User: How can a nanobody grip a surface where acidic side chains and small polar groups lie among leucines and valines? It has to cover the hydrocarbon without leaving polar atoms stripped of water and unpaired. The target is bacteriophage lambda head decoration protein D.

Target sequence: MPNPVRTTYTPDQLSAGDFPIVRDVVVIGADQVLSQGAVLGKVTASGEYVLSLAAATDGSEDPVAILDAAIDTTGAAADGLVRLTGQVLGSQLTLGTGHTLVGVKTTLRPLSLFVR

Starting nanobody: EVQLVESGGGVVQPGRSLRLSCAASGFTFSTSYMHWVRQAPGKGLEWIGWINAYGSTNYNPSLKSLVTISRDDSTNTLYLQMNSLRAEDTAIYYCARGLLTDYGFPFAYWGKGTLVTVSS

The predicted pose of the binder on its target:
């Protein structure tokens, strides 16, 4: 399994301002290959995070976090670094099918994730 | 070695139902994103739908009322239930394992397919 990755070797291409950033380590569900800026939802029953797809019905259809370091979970779930709050560049976000930047901006704003 | 083996195809009369199976081995089936895809004679591939490890399903809007995808993780088996079959549903049906990426669901592994012929 890949280790959780700190982003100390990658320039912060995501940040858009001075709002405090809260990060966390969460379990990223298996069979995903995602880059920094992927917009994630949380599966209610398992607590695992996956790329948010609007068509999901497991709770992950609702954006709740942004992936802060690239991850490959082919074959097994793994710990991943996520950003829970802060100001982010919309141009650096990756949206799953069915989401729009406007919609994600609206959904994330009450969570103190501000898309600029 | 990843293997996906479809079964349950055959000749069926219009209006009838048919359930296809896909036996999976060589990977952790219970955590996978699984798909059904079909190819009618002389046509391109048509995506039917996916089921993820958490029970969510998503279907091609044109087929949504006719199909149901389910999985049994205890037997590593993927299912496709098809109802009210029509002649245009004649196709080779494939199951596939996909990965969820920033740019979609590339299908890394495919089965050999099972032929369904709907004929009056």

Reply: The site spans strands and loops, so shape matters alongside chemistry. Every structure and binding effect described here is computed, not measured. Numbering is sequential along each chain, without an antibody scheme. Each mutant is built on and compared with the template, the best design so far.

User: In the binder's CDR2, S56 rests on target A56 and hydrogen-bonds to the backbones and side chains of target T57 and D58. What does S56R do?

Reply: Predicted affinity decreases sharply, and no reliable bound structure emerges. Arginine could in principle pair with aspartate, but it is probably too long to replace a hydroxyl tucked against this loop.

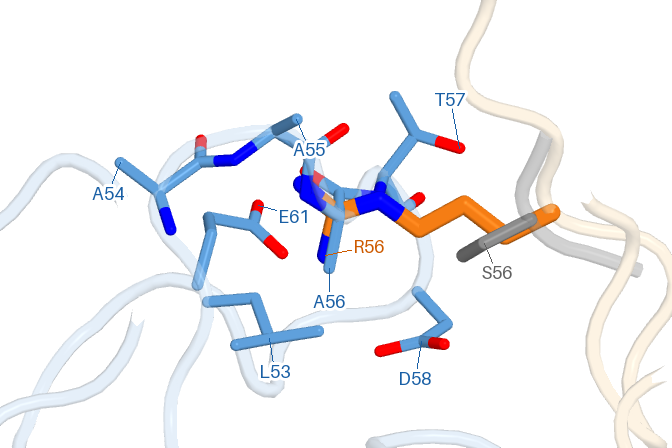
S56R overlaid on the template's pose near target A56, T57 and D58, with the old side chain gray, the new one orange and target residues blue. Each close-up shows one of several predicted models, with close polar atoms joined by dashes; the description keeps to bonds found in a majority of the models.

User: Binder Y33 grazes target A30, D31 and V50, and binder T101 grazes target V33, L34 and L51. Binder D102 lies against target L34 and T94 and hydrogen-bonds to S35. How does Y33T+T101I+D102Q fare?

Reply: It is far inferior by the score, and its placement is uncertain. Losing the ring or disturbing the bonds to target S35 could contribute, but the edits cannot be separated.

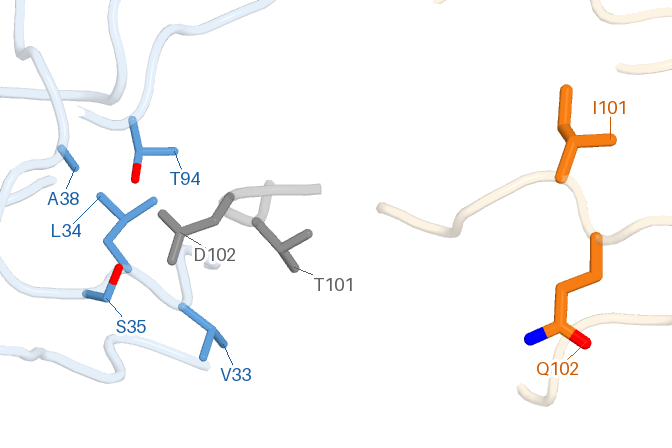
D102Q and T101I overlaid on the template's pose beside target V33, L34, S35 and T94.

User: What about T28V in CDR1, where the threonine just reaches target G75?

Reply: It is predicted to be tolerated, with no real gain, so the template stays. Valine keeps the same faint contact, suggesting that the hydroxyl contributes little.

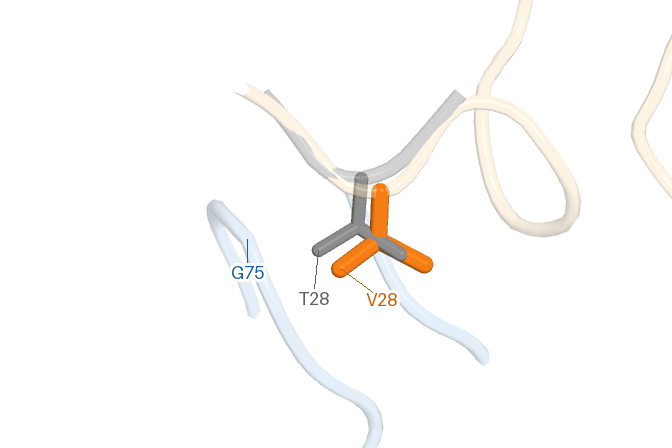
T28V beside target G75.

User: R97, in the binder's CDR3, forms a salt bridge with target D31. What happens with R97H?

Reply: Predicted affinity decreases, and the new contacts are unclear. Histidine is shorter and mostly uncharged at neutral pH, so it probably cannot maintain the bridge.

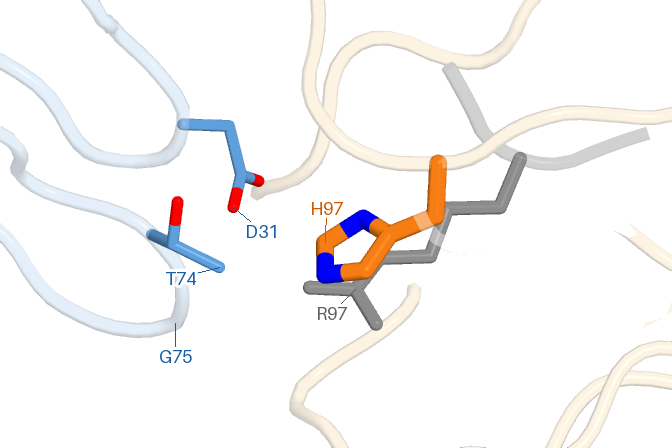
R97H with target D31, T74 and G75.

User: Binder S32 lightly touches target D31. What if it changes along with binder T101 and D102, which sit by target L34, in S32T+T101P+D102I?

Reply: The combination is predicted to be very damaging, with no dependable pose. Proline restricts the backbone and isoleucine's side chain cannot hydrogen-bond to target S35, though neither is isolated as the cause.

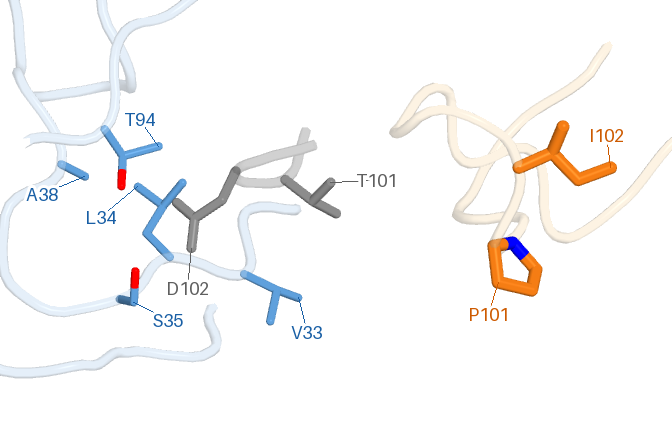
D102I and T101P superimposed on the template's pose near target V33, L34, S35 and T94.

User: Binder Y54 lies against target V43, E48, V50 and D58, hydrogen-bonding to E48. Binder S56 bonds to target T57 and D58, and binder F105 skims target L53. What of Y54N+S56L+F105M?

Reply: By the score it is much inferior, and the complex is poorly defined. Removing a broad aromatic surface and the serine's hydrogen bonds together plausibly undermines CDR2, but each edit's share is unknown.

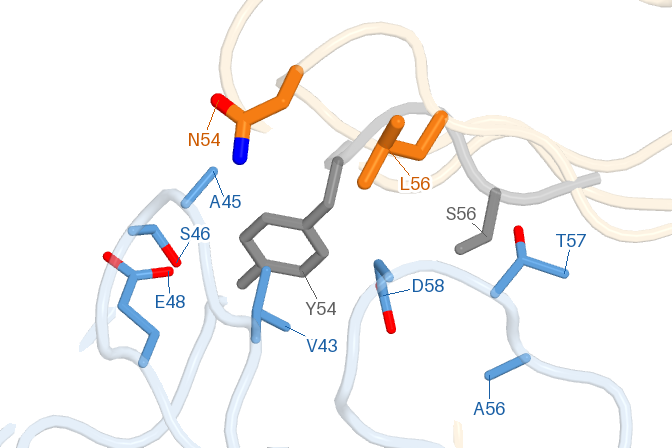
Y54N and S56L among target V43, E48, T57 and D58.

User: How does R97K do, replacing the arginine that pairs with target D31?

Reply: It is inferior by the score, with no trustworthy pose. Positive charge alone appears insufficient. Both lysine and histidine lack arginine's reach and its flat guanidinium group, which can engage both oxygens of a carboxylate.

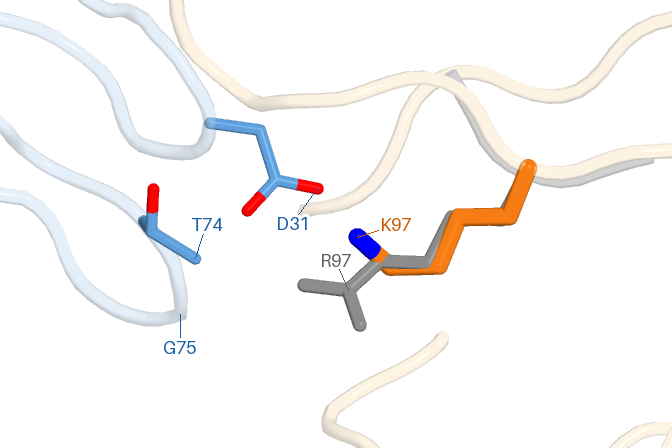
R97K overlaid on the template's pose near target D31, T74 and G75.

User: And D102V alone, at the aspartate that touches target L34 and T94 and bonds to S35?

Reply: Predicted affinity is essentially unchanged, and the template stays. Valine loses the hydrogen bonds but sits against target L51 and T94. Nonpolar contact, or relief from partly burying a charge, may offset the loss.

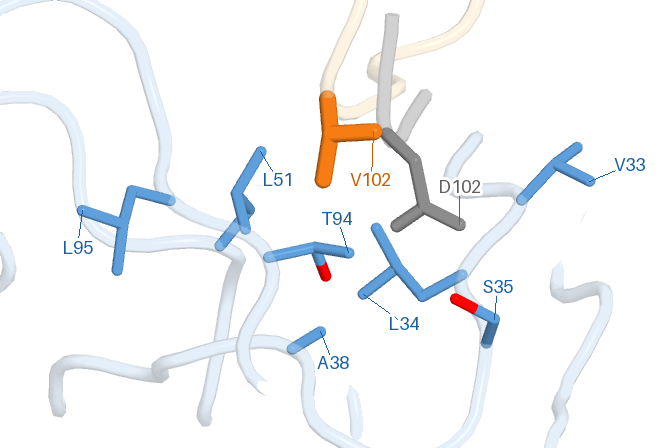
D102V with target L34, S35, L51 and T94.

User: What does D102N make of that same aspartate and its bonds to target S35?

Reply: Predicted affinity increases, and this mutant becomes the template. Asparagine keeps the old contacts, fits more closely against target S35 and adds a hydrogen bond to target T94. Its neutral amide donates as well as accepts, which probably suits these hydroxyls. Valine also removes the charge, but offers no such bonds.

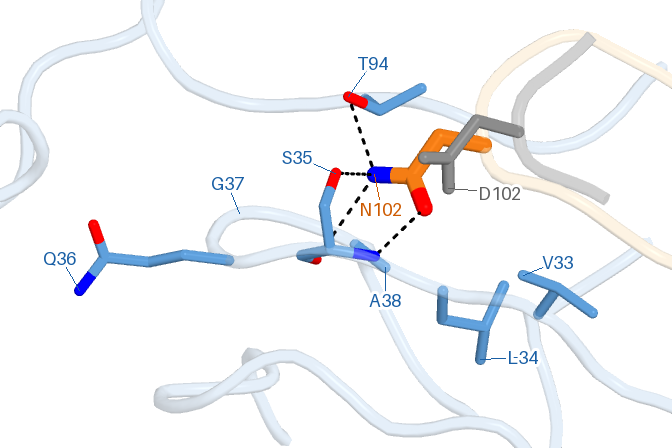
D102N with target L34, S35 and T94.

User: Binder N102 now bonds to target S35 and T94, binder S32 grazes target D31, and binder F107 has no consistent target contact. What follows from S32A+N102D+F107L?

Reply: A large decrease in predicted affinity, without a reliable structure. Restoring aspartate presumably gives back the amide's advantage, but the other edits may add to the cost.

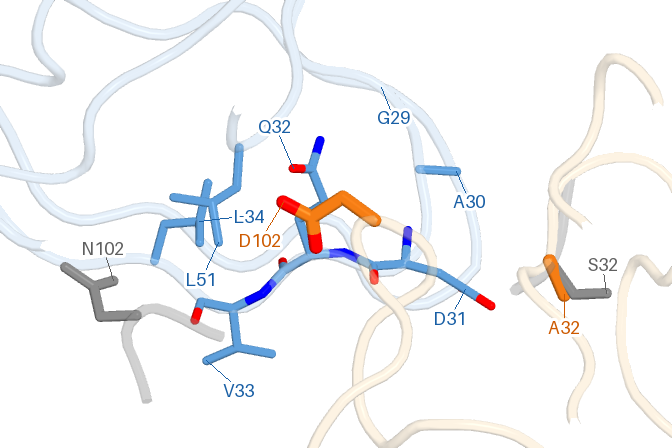
N102D and S32A laid over the template's pose near target D31, V33 and L34.

User: Binder Y33 makes only glancing contact with target A30, D31, Q32 and V50. How does Y33S turn out?

Reply: It is predicted to be severely damaging, and the binding arrangement becomes uncertain. Such light contacts do not explain the loss. The ring may fill space or brace neighboring binder loops.

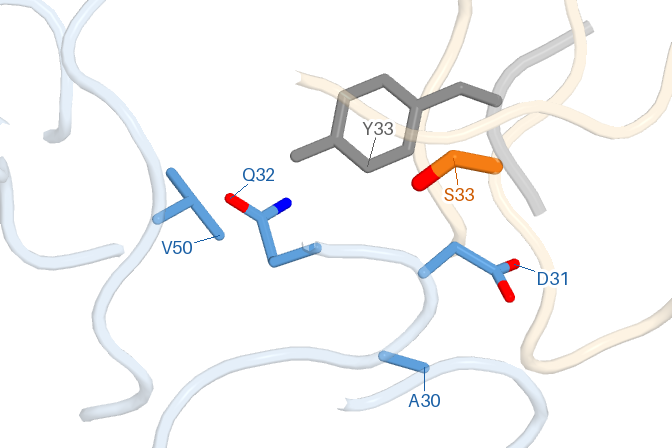
Y33S facing target A30, D31, Q32 and V50.

User: Binder W50 presses against target L53. What is the result of W50M?

Reply: The mutant is far inferior by the score and cannot be placed with confidence. Methionine is hydrophobic too, but its thin, flexible chain probably cannot replace the broad platform that tryptophan offers the leucine.

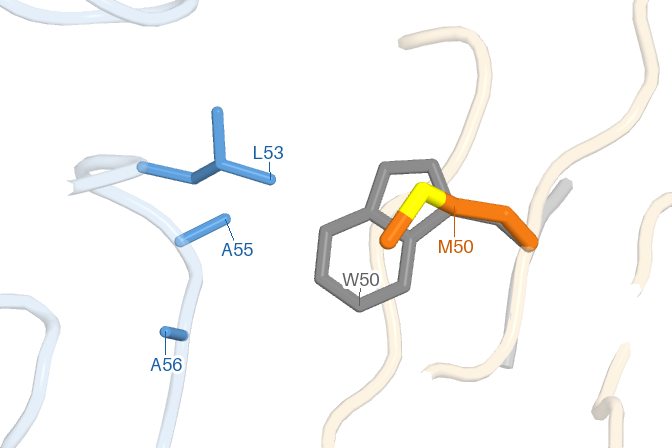
W50M near target L53, A55 and A56.

User: Binder G98 is marginally in contact with target D31. What about G98K?

Reply: Predicted affinity decreases steeply, leaving no credible pose. Despite the nearby acid, lysine may have no room, or CDR3 may need a backbone shape that favors glycine.

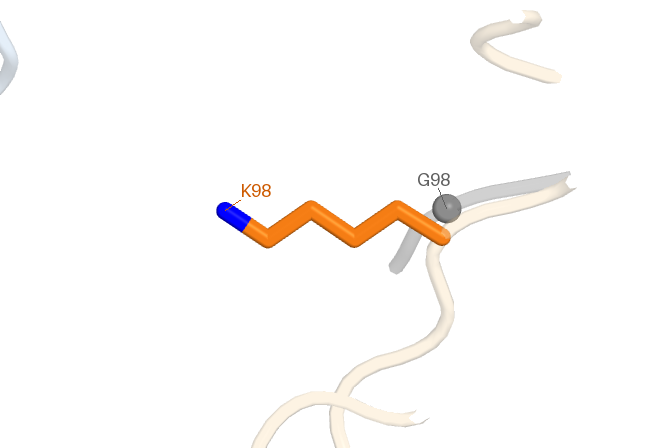
G98K overlaid on the template's pose, with no target residue close enough to draw.

User: Binder L100 makes backbone-to-backbone hydrogen bonds with target D31 and V33, and nestles against target L51 and L53. What does L100G do?

Reply: It is predicted to be highly damaging, and its contacts are unresolved. Glycine could still form backbone bonds, but it removes the hydrophobic side chain and probably loosens the segment that aligns them.

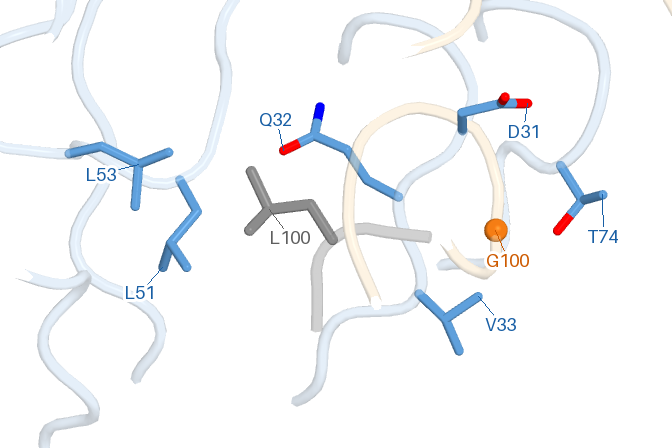
L100G superimposed on the template's pose by target D31, V33, L51 and L53.

User: Binder N58 sits against target A55. How does N58D compare?

Reply: It is superior by the score and becomes the template, which now carries N58D+D102N. The new aspartate still lies against target A55, so the contacts do not explain the gain.

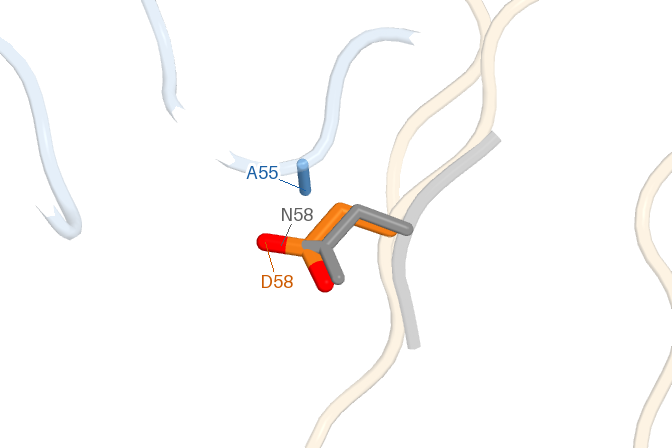
Binder N58D beside target A55.

User: Binder N52 hydrogen-bonds to the target's own D58. What happens with N52E?

Reply: Predicted affinity decreases greatly, and no dependable pose results. The likely reason is that a hydrogen-bond donor gives way to a longer, negatively charged side chain facing another carboxylate.

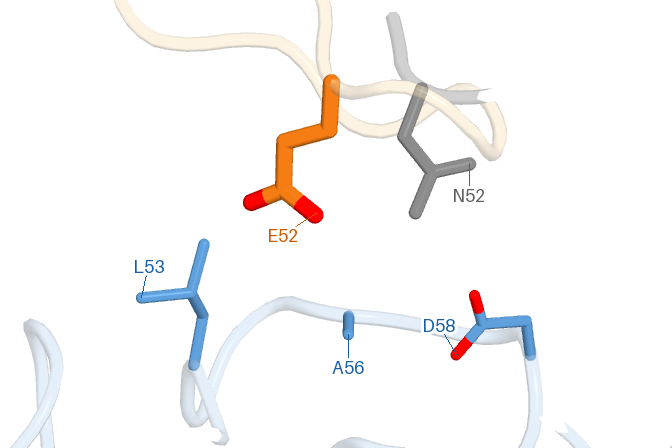
N52E with target L53, A56 and D58.

User: What about L100I, at the leucine that pairs with the target backbone and touches target L51 and L53?

Reply: This mutant is inferior by the score. Isoleucine keeps the backbone bonds and the contact with target L51, but trades target L53 for Q32, while binder Y33 gains a hydrogen bond to that glutamine. Taken with the glycine result, this suggests that leucine's reach toward target L53 matters.

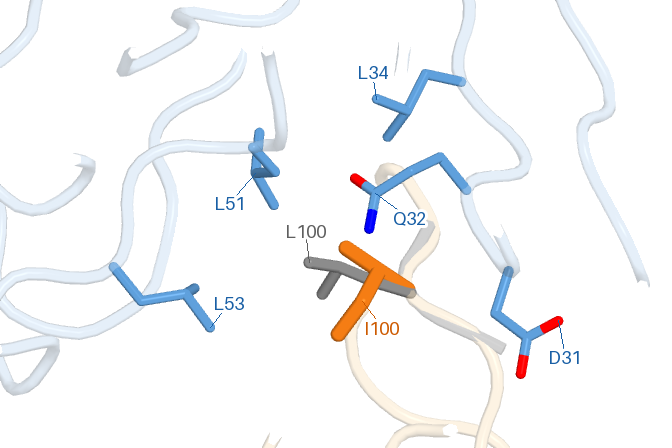
L100I among target D31, Q32, L51 and L53.

User: Binder S32 brushes target D31, while binder Y103 and P106 make no lasting contact with the target. How does S32A+Y103H+P106L fare?

Reply: It is predicted to be strongly advantageous and becomes the template. Binder A32 still only brushes target D31, and binder H103 and L106 have no steady target partner. Elsewhere, binder Y33 gains a hydrogen bond to target Q32, binder Y54 gains one to target S46, and binder L100 settles against target Q32. Binder S56 loses its bonds to target D58.

The effect seems indirect, perhaps through a shift in loop shape, and no single edit can take the credit. S32A also appears in the much inferior S32A+N102D+F107L, so it does not guarantee a gain.

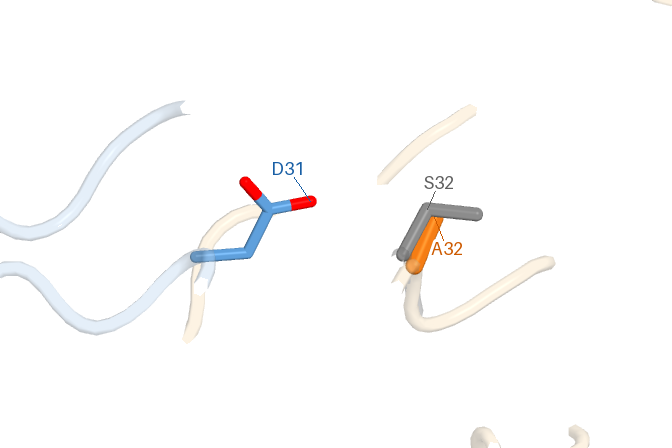
S32A beside target D31.

User: Which design comes out best overall?

Reply: The one carrying S32A+N58D+D102N+Y103H+P106L. It is far superior to the start by the score, and its interface is modelled with confidence.

Final nanobody: EVQLVESGGGVVQPGRSLRLSCAASGFTFSTAYMHWVRQAPGKGLEWIGWINAYGSTDYNPSLKSLVTISRDDSTNTLYLQMNSLRAEDTAIYYCARGLLTNHGFLFAYWGKGTLVTVSS

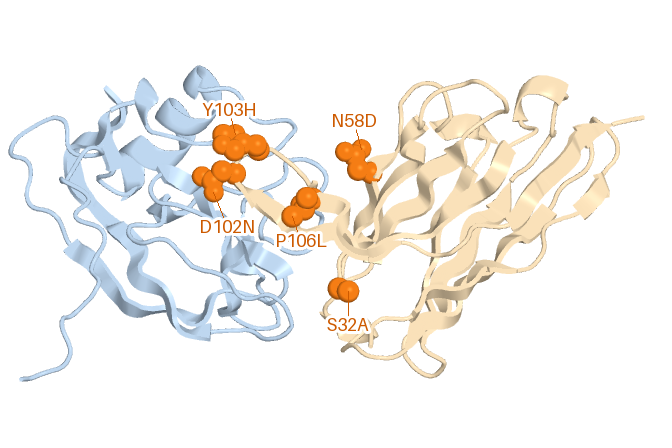
The whole final complex, with the target pale blue, the binder pale orange and side chains that differ from the start as orange spheres.

User: What does this target want from a binder?

Reply: In CDR3, the predictions favor arginine at 97 to pair with target D31, glycine at 98, and leucine at 100 to cover target L51 and L53 while its backbone bonds to target D31 and V33. At binder 102 they favor a short neutral amide for target S35 and T94. Binder L99 and F105 add nonpolar contact, though neither is tested alone.

In CDR2, they favor tryptophan at 50 against target L53, a donor such as asparagine at 52 for target D58, a small hydroxyl at 56 for target T57, and aspartate over asparagine at binder 58. Binder Y54 covers target V43 and bonds to S46, but its separate contribution is untested. In CDR1 they favor tyrosine at 33, by target Q32. Binder A32, H103 and L106 are supported only as a set.

The predictions argue against long charged side chains at binder 52, 56 and 98, against shrinking binder Y33, W50 or L100, and against assuming that similar residues are interchangeable. Even R97K and L100I lower predicted affinity, so this surface appears to select for side-chain shape as well as charge and hydrophobicity.